# Shaping a nanobody against ribonuclease P protein component 2

The target was ribonuclease P protein component 2 from a Candidatus Woesearchaeota archaeon: MAKTKPLLPSLRENKRYLVFKVISKGKLTDFSKIAKAIELAANKLLGFLGVAKAGIVPLRDKWNQRTQTGIIRVNTKYVDHLKSSLSLINKIGRKSVVIRSLGVSGILKKTERFGAERSYKVVYKK

The starting nanobody, numbered sequentially along its chain, was: QVQLVESGGGSVQAGGSLRLSCAASGRTSDIVLTAWFRQAPGKERENVAVISSSGDETYYAESVKGRFTISRDNAKNTVYLQMNSLKPEDTAVYYCAARLLYETGGGGYRPRVYWGQGTQVTVSS

This is the structural model for those sequences.
Amino acid sequence: MAKTKPLLPSLRENKRYLVFKVISKGKLTDFSKIAKAIELAANKLLGFLGVAKAGIVPLRDKWNQRTQTGIIRVNTKYVDHLKSSLSLINKIGRKSVVIRSLGVSGILKKTERFGAERSYKVVYKK
Amino acid sequence: QVQLVESGGGSVQAGGSLRLSCAASGRTSDIVLTAWFRQAPGKERENVAVISSSGDETYYAESVKGRFTISRDNAKNTVYLQMNSLKPEDTAVYYCAARLLYETGGGGYRPRVYWGQGTQVTVSS
């Protein structure tokens, strides 16, 4: 089907959730180090005040140590800046890493499965 | 909570030097970045320099590169701004700011920014 219009407007247009994966030898266990690395990388790209406007919030309770995946809440206008910031990260603690963005938006809530879907009435098209 | 106290401001002739200090107290282990800002009368506050908590990463505004140096002494929880070759356009109130990242019981880190009260720097011709 030729798609000419987007789905209905989002109920929360000002925030998005980015799912990321950390790729490294061995597993990272200290989310505080991951969160600090994200903040420092964002500062390199956006500057001190720009990071404050971006609303970057790494979510500790969404860190999955087994899969090495996590979620960052970010203001909608800064999603691409966040993705770029993550690409600047090549080390956390003493471990060399690559951070890969897996997806963004209400699909994130669906990857958290029942919780995200139960919370939304509107779903973004992939 | 973090408290920041600036010192070292004053009056100096053009070409002179000053060293500003920003002493941090409280939950200083949560500081990720410390920065100097300045605000001249009638102008917006601008970032002058930034230093990471490790000291390994620094940033300078183009207008001060080569003249100003940001540094830190972690034992004293203090960040410095060495200002050399001062010009009248450097006249401003200088503010220290710290960005913190702290854990919450609700599952997210929240960045916070704390500001000092400011210290006046006046550079006369």

All structures and outcomes were computed rather than measured, with each effect judged by comparing how the predicted interfaces scored.

## CDR3 and the target's helical face

The first design made two changes in the binder's CDR3, R112K and V113I. R112 had no lasting contact with the target, while V113 rested against target F48. The score did not tell this design from the start, which remained the incumbent. K112 found no partner and I113 still met F48, so these conservative swaps apparently preserved what was there.

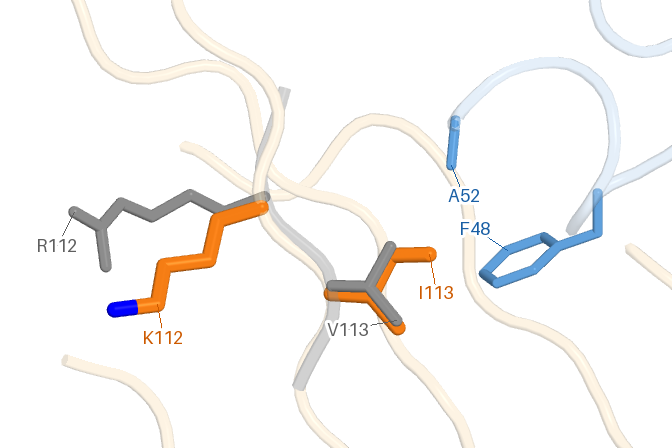
R112K and V113I are shown near target F48 and A52, with old side chains in gray, new ones in orange and target residues in blue. In every panel, a dashed line is a polar contact in that particular model; some don't hold up in repeat predictions, and the text doesn't count them.

Next came L101F and P111S, also in CDR3. L101 lay against target A35 and K36, and P111 only grazed target E39 and I56. The modelled interaction got much stronger, and this design became the incumbent, carrying both changes forward. F101 kept the leucine's partners and also reached target E39 and P58, while S111 hydrogen bonded to E39. A broader ring and a new hydroxyl could each have helped, and the pair shared the credit.

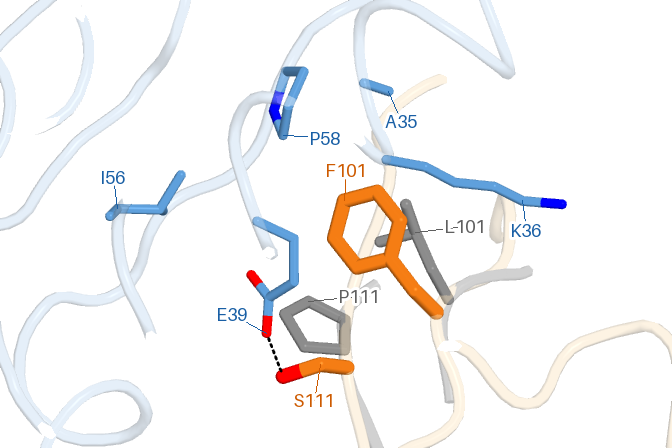
L101F and P111S appear with target A35, K36, E39, I56 and P58.

## Around target K44 and F48

A35G in the binder's CDR1 was paired with E57Q in CDR2. Binder A35 touched target F48, and E57 formed a salt bridge with target K44. By the score, the result was level with the incumbent, which stayed. G35 hardly reached F48, Q57 merely brushed target L40, and binder S111 lost its hydrogen bond. Neither that bond nor the salt bridge seemed essential.

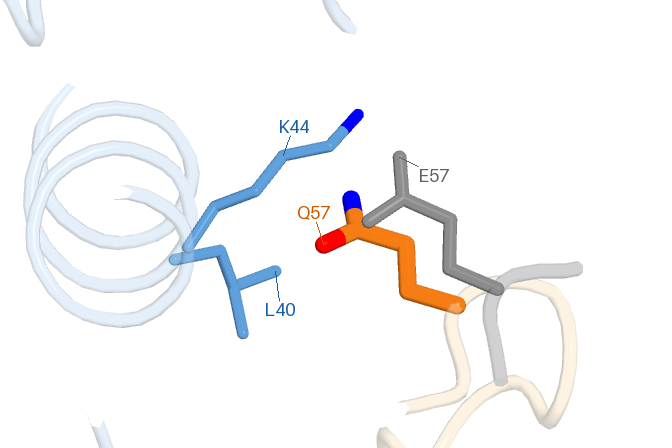
E57Q is shown with target L40 and K44.

Y59R altered a CDR2 residue that had no regular partner on the target. The modelled interaction was essentially unchanged, and the change was dropped. R59 found no partner either, and the bridge from binder E57 to target K44 disappeared, again suggesting that it contributed little.

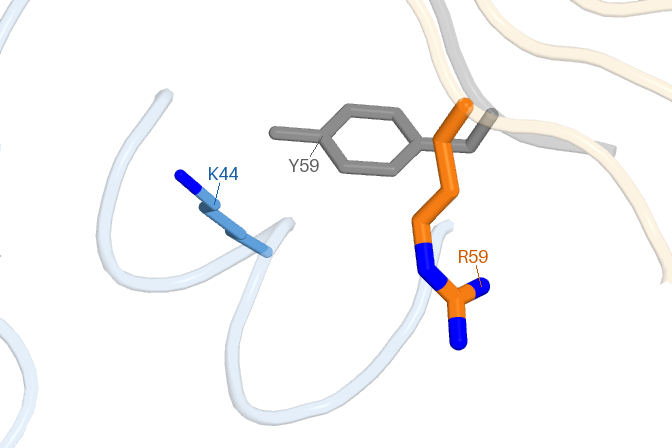
Y59R appears beside target K44.

In CDR1, S29R replaced another residue without a persistent target contact. This design scored about the same as the incumbent and was set aside. The arginine also stayed out of contact, presumably leaving its charge little to act on.

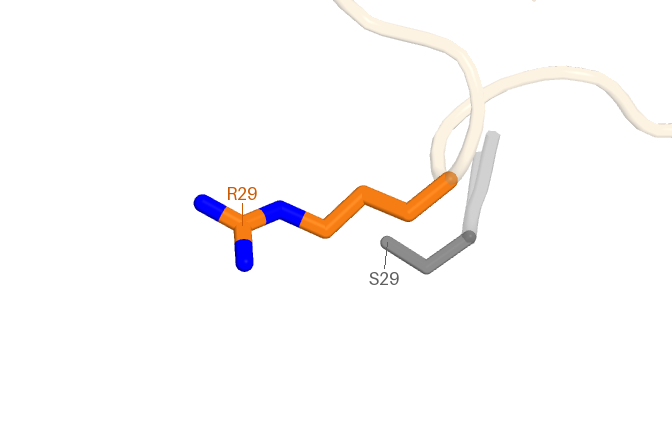
S29R is shown with no target residue near enough to draw.

Binder A35F put an aromatic ring where a methyl group had met target F48. The design was far inferior by the score. No reliable binding arrangement emerged, so there were no new contacts to read. Binder F37, V50, A97 and V113 already surrounded F48, and a second ring probably took up the space it needed.

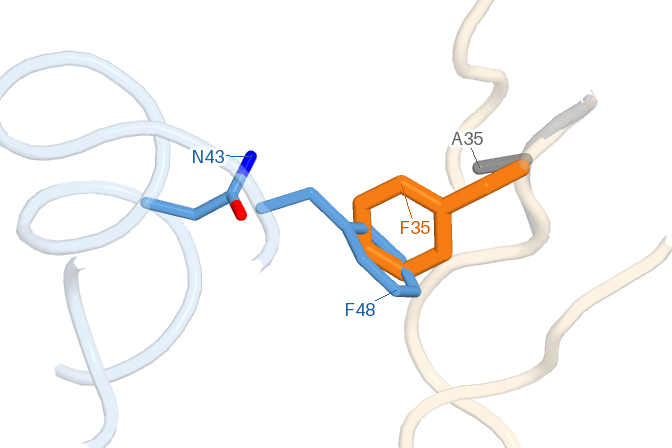
Binder A35F is laid onto the earlier design's pose, beside target N43 and F48.

R99F and R110D then changed both of these CDR3 arginines together. R99 formed a salt bridge with target E39, lay against F48 and hydrogen bonded to its backbone. R110 touched target V57, close to the like charge of target R73. The modelled interaction got much weaker. The nanobody docked differently, with F99 against target L45, S84 and L88, and D110 bridging to target R100. Losing the polar anchor at 99 was a plausible cause, though the two changes were not separated.

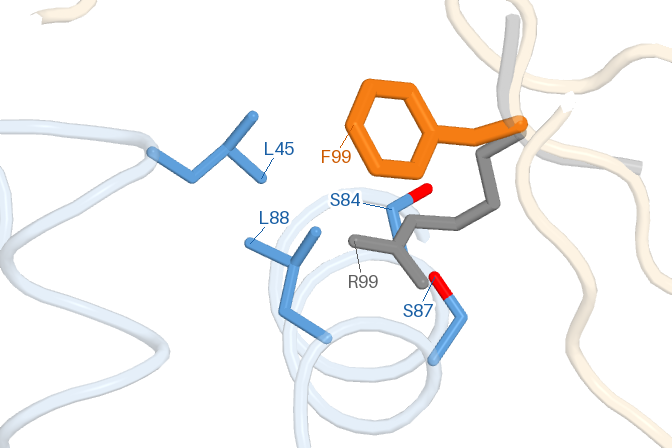
R99F is shown with target L45, S84, S87 and L88, with the old binder laid onto the new pose.

With A35V, the binder's alanine against target F48 became a branched residue. The score held roughly steady, and the incumbent kept its place. V35 still touched F48, although binder S111 lost its bond to target E39. The pocket seemed to have room for a modest enlargement, without gaining from it.

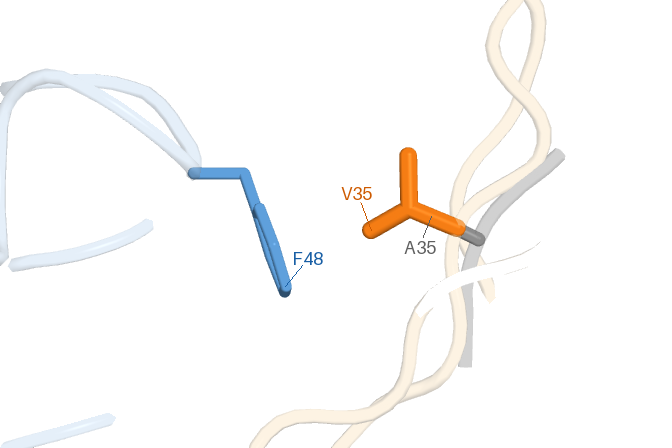
Binder A35V appears against target F48.

Another design combined binder A35Y, facing target F48, with F101E, where the ring had covered target A35, K36, E39 and P58. It proved far inferior by the score, and the prediction gave it no dependable placement. Tyrosine may have crowded F48, while glutamate removed a nonpolar surface and brought negative charge toward E39. Either could have been enough.

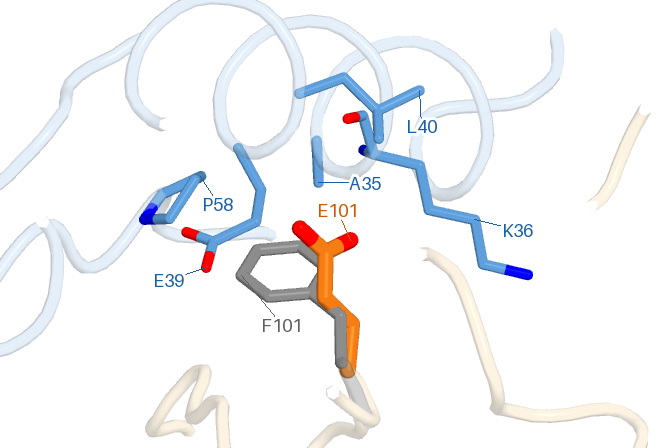
F101E is laid onto the earlier design's pose, among target A35, K36, E39, L40 and P58.

## From target E39 to the neighbouring strand

L33M was tried together with S111P. Binder L33 sat against target L40, N43 and F48, and S111 hydrogen bonded to target E39. The modelled interaction became far weaker. M33 kept the leucine's partners, but P111 only skimmed target A52 and I56, and binder Y109 stopped packing against target P58. The contacts pointed toward the restored proline disturbing CDR3, although a cost from methionine could not be excluded.

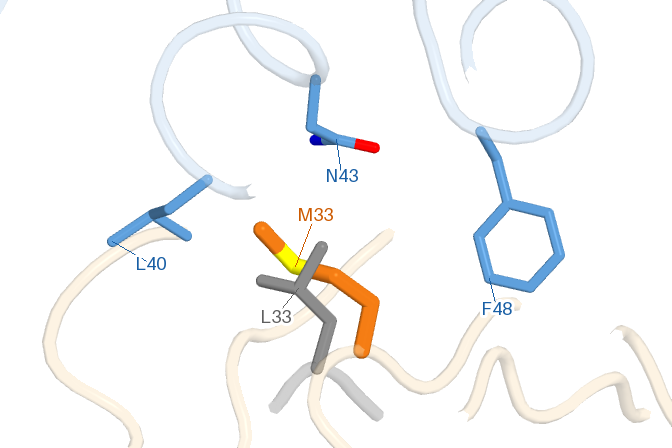
L33M is shown with target L40, N43 and F48.

S111Y, on its own, exchanged the serine bonded to target E39 for a much larger residue that also carried a hydroxyl. By the score it was greatly inferior. Y111 lay against target A52 and G55 and bonded to the A52 backbone, but binder Y109 lost target S32, and binder R110 lost target V57. The ring probably made its own contacts by displacing its neighbours.

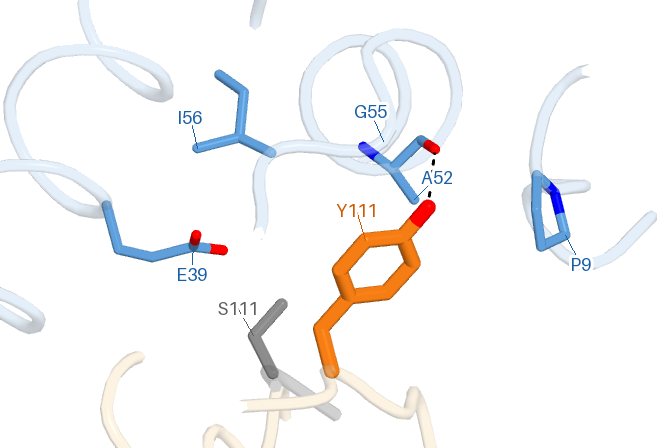
S111Y appears among target P9, E39, A52, G55 and I56.

Back in CDR1, A35W replaced the binder's alanine beside target F48 with the largest side chain. A much weaker modelled interaction followed, with no trustworthy pose. Glycine and valine had been tolerated here, whereas every design with an aromatic residue had fared badly, consistent with a pocket that had to stay open for F48.

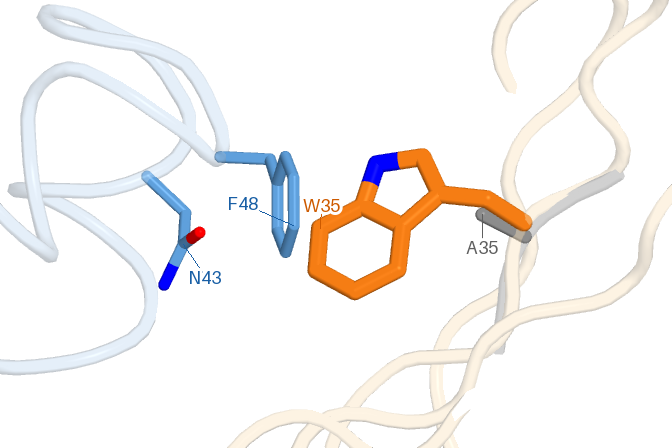
Binder A35W is laid onto the earlier design's pose, next to target N43 and F48.

G107P changed a CDR3 glycine whose backbone hydrogen bonded to that of target R60. This design was inferior to the incumbent by the score. Proline kept the backbone bond and added contact with target D61, but binder R110 came away from target V57. Its rigid ring may have strained a loop shape that glycine adopted easily.

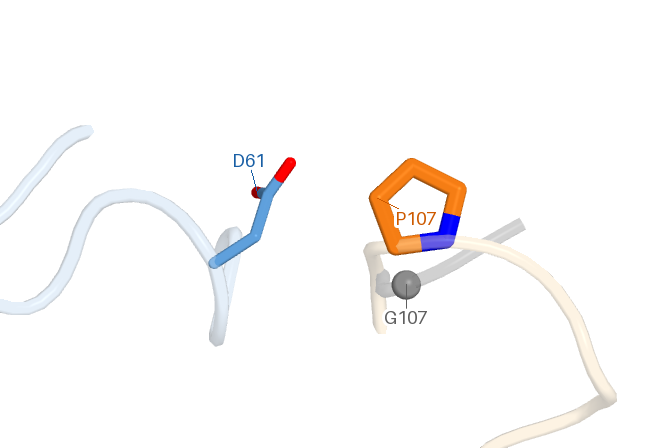
G107P is shown beside target D61.

S111D placed a carboxylate where the binder's hydroxyl had bonded to target E39. The modelled interaction weakened sharply. D111 sat near the like charge of E39, binder Y109 lost both target S32 and its backbone bond to target P58, and binder R110 lost target V57. Repulsion likely shifted the loop. Since the serine's hydrogen bond had vanished harmlessly in earlier designs, its value may have lain more in being small and neutral enough to leave CDR3 seated.

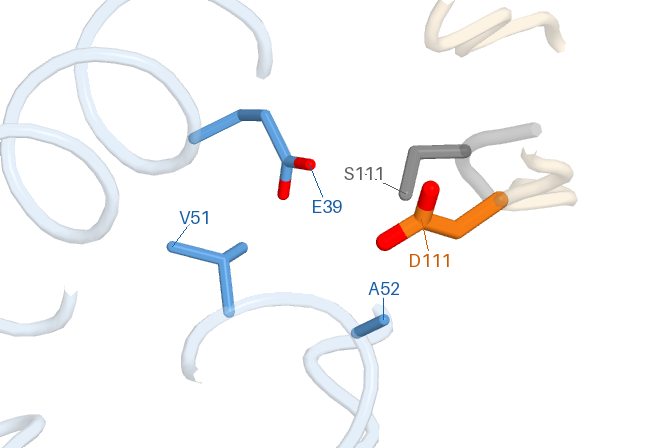
S111D appears with target E39, V51 and A52.

## Along the target's helix and beside V57

V32Y enlarged a CDR1 residue that nestled against target K36 and L40. The score marked it as far inferior. Y32 touched target E39 and L40, and binder E57 gained contact with L40, but binder L33 lost target F48 and binder Y109 lost its packing against target P58. Accommodating the ring seemed to unsettle both CDR1 and CDR3.

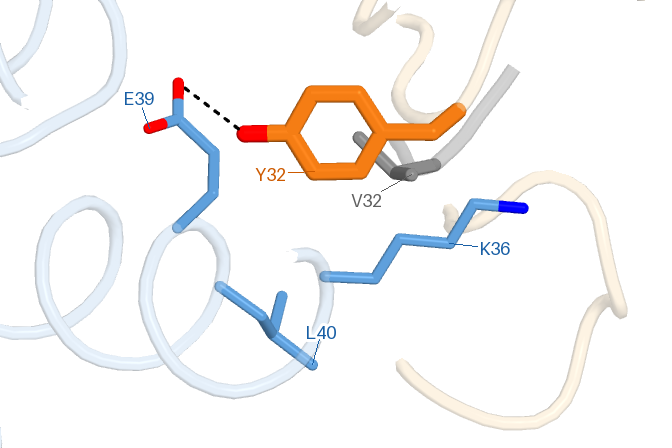
V32Y is shown with target K36, E39 and L40.

R110F removed the binder's positive charge near target R73, at a position that also leaned on target V57. The modelled interaction was about as strong as before, and arginine stayed. F110 retained V57 without the charge conflict, suggesting that the apparent repulsion had cost little.

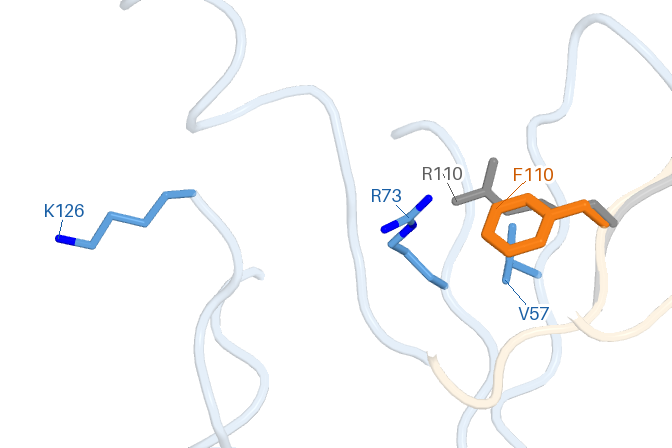
R110F appears with target V57, R73 and K126.

V32P swapped the binder's valine against target K36 and L40 for a cyclic residue of similar size. It came out far inferior by the score. P32 kept only a glancing contact with L40. Taken with the tyrosine result, this suggested that valine's compact, branched shape suited the helix surface, though proline might also have distorted the backbone.

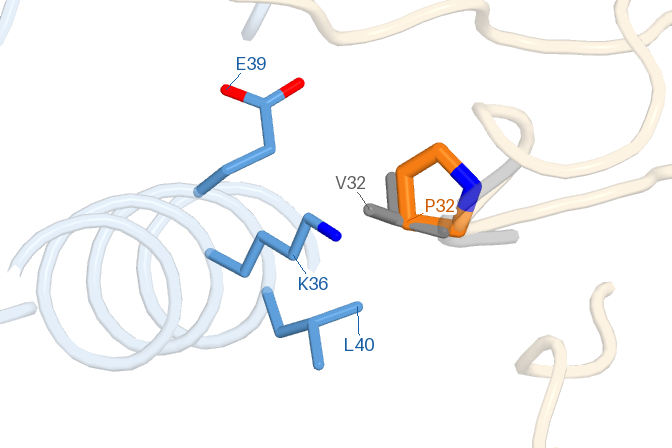
V32P is shown near target K36, E39 and L40.

R99K kept the positive charge on the binder residue that bridged to target E39, touched target F48 and bonded to its backbone. The design was superior by the score and became the incumbent. K99 preserved the salt bridge and both interactions with F48, and added a hydrogen bond to target N43. Its smaller charged tip probably fitted more neatly among these polar partners than arginine's broad, flat group.

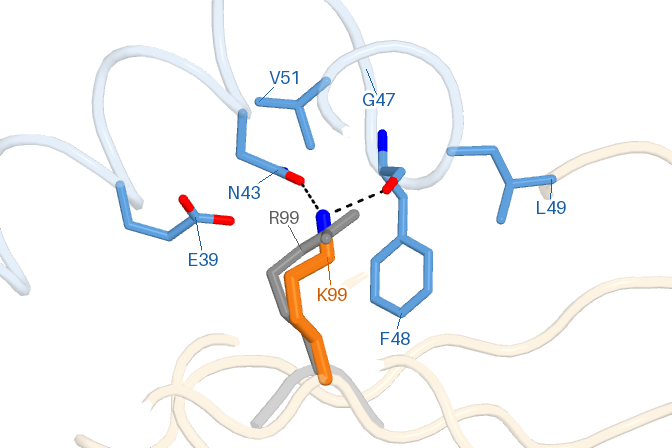
R99K appears among target E39, N43, G47, F48, L49 and V51.

## The whole interface

The best design carried R99K, L101F and P111S, had a confidently predicted interface, and was far superior to the start by the score: QVQLVESGGGSVQAGGSLRLSCAASGRTSDIVLTAWFRQAPGKERENVAVISSSGDETYYAESVKGRFTISRDNAKNTVYLQMNSLKPEDTAVYYCAAKLFYETGGGGYRSRVYWGQGTQVTVSS

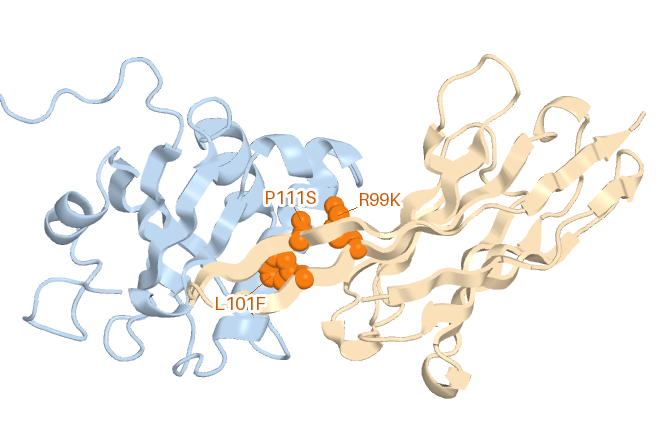
The final complex is shown with the target in pale blue, the binder in pale orange and the side chains that differ from the start as orange spheres.

The predictions favored a nonpolar cradle for target F48, built from binder L33, A35, F37, V50, A97 and V113, with F37 and W115 covering target L49. Beside it, they favored a positive charge at binder position 99, preferably lysine, linking target E39, N43 and the F48 backbone. Along the helix, the preferred binder residues were a compact valine at 32 and the combination of phenylalanine at 101 with a small, neutral serine at 111. CDR3 completed the modelled interface through backbone bonds from G107 and Y109 to target R60 and P58, the packing of Y109, and a salt bridge from E103 to target R60.

Binder positions 29, 57, 59, 110, 112 and 113 tolerated the changes tried without benefit. The predictions argued against aromatic residues at 35, tyrosine or proline at 32, proline at 107, and bulk or negative charge at 111. They favored leaving room for target F48 and adding contacts only where the neighbouring residues could keep theirs.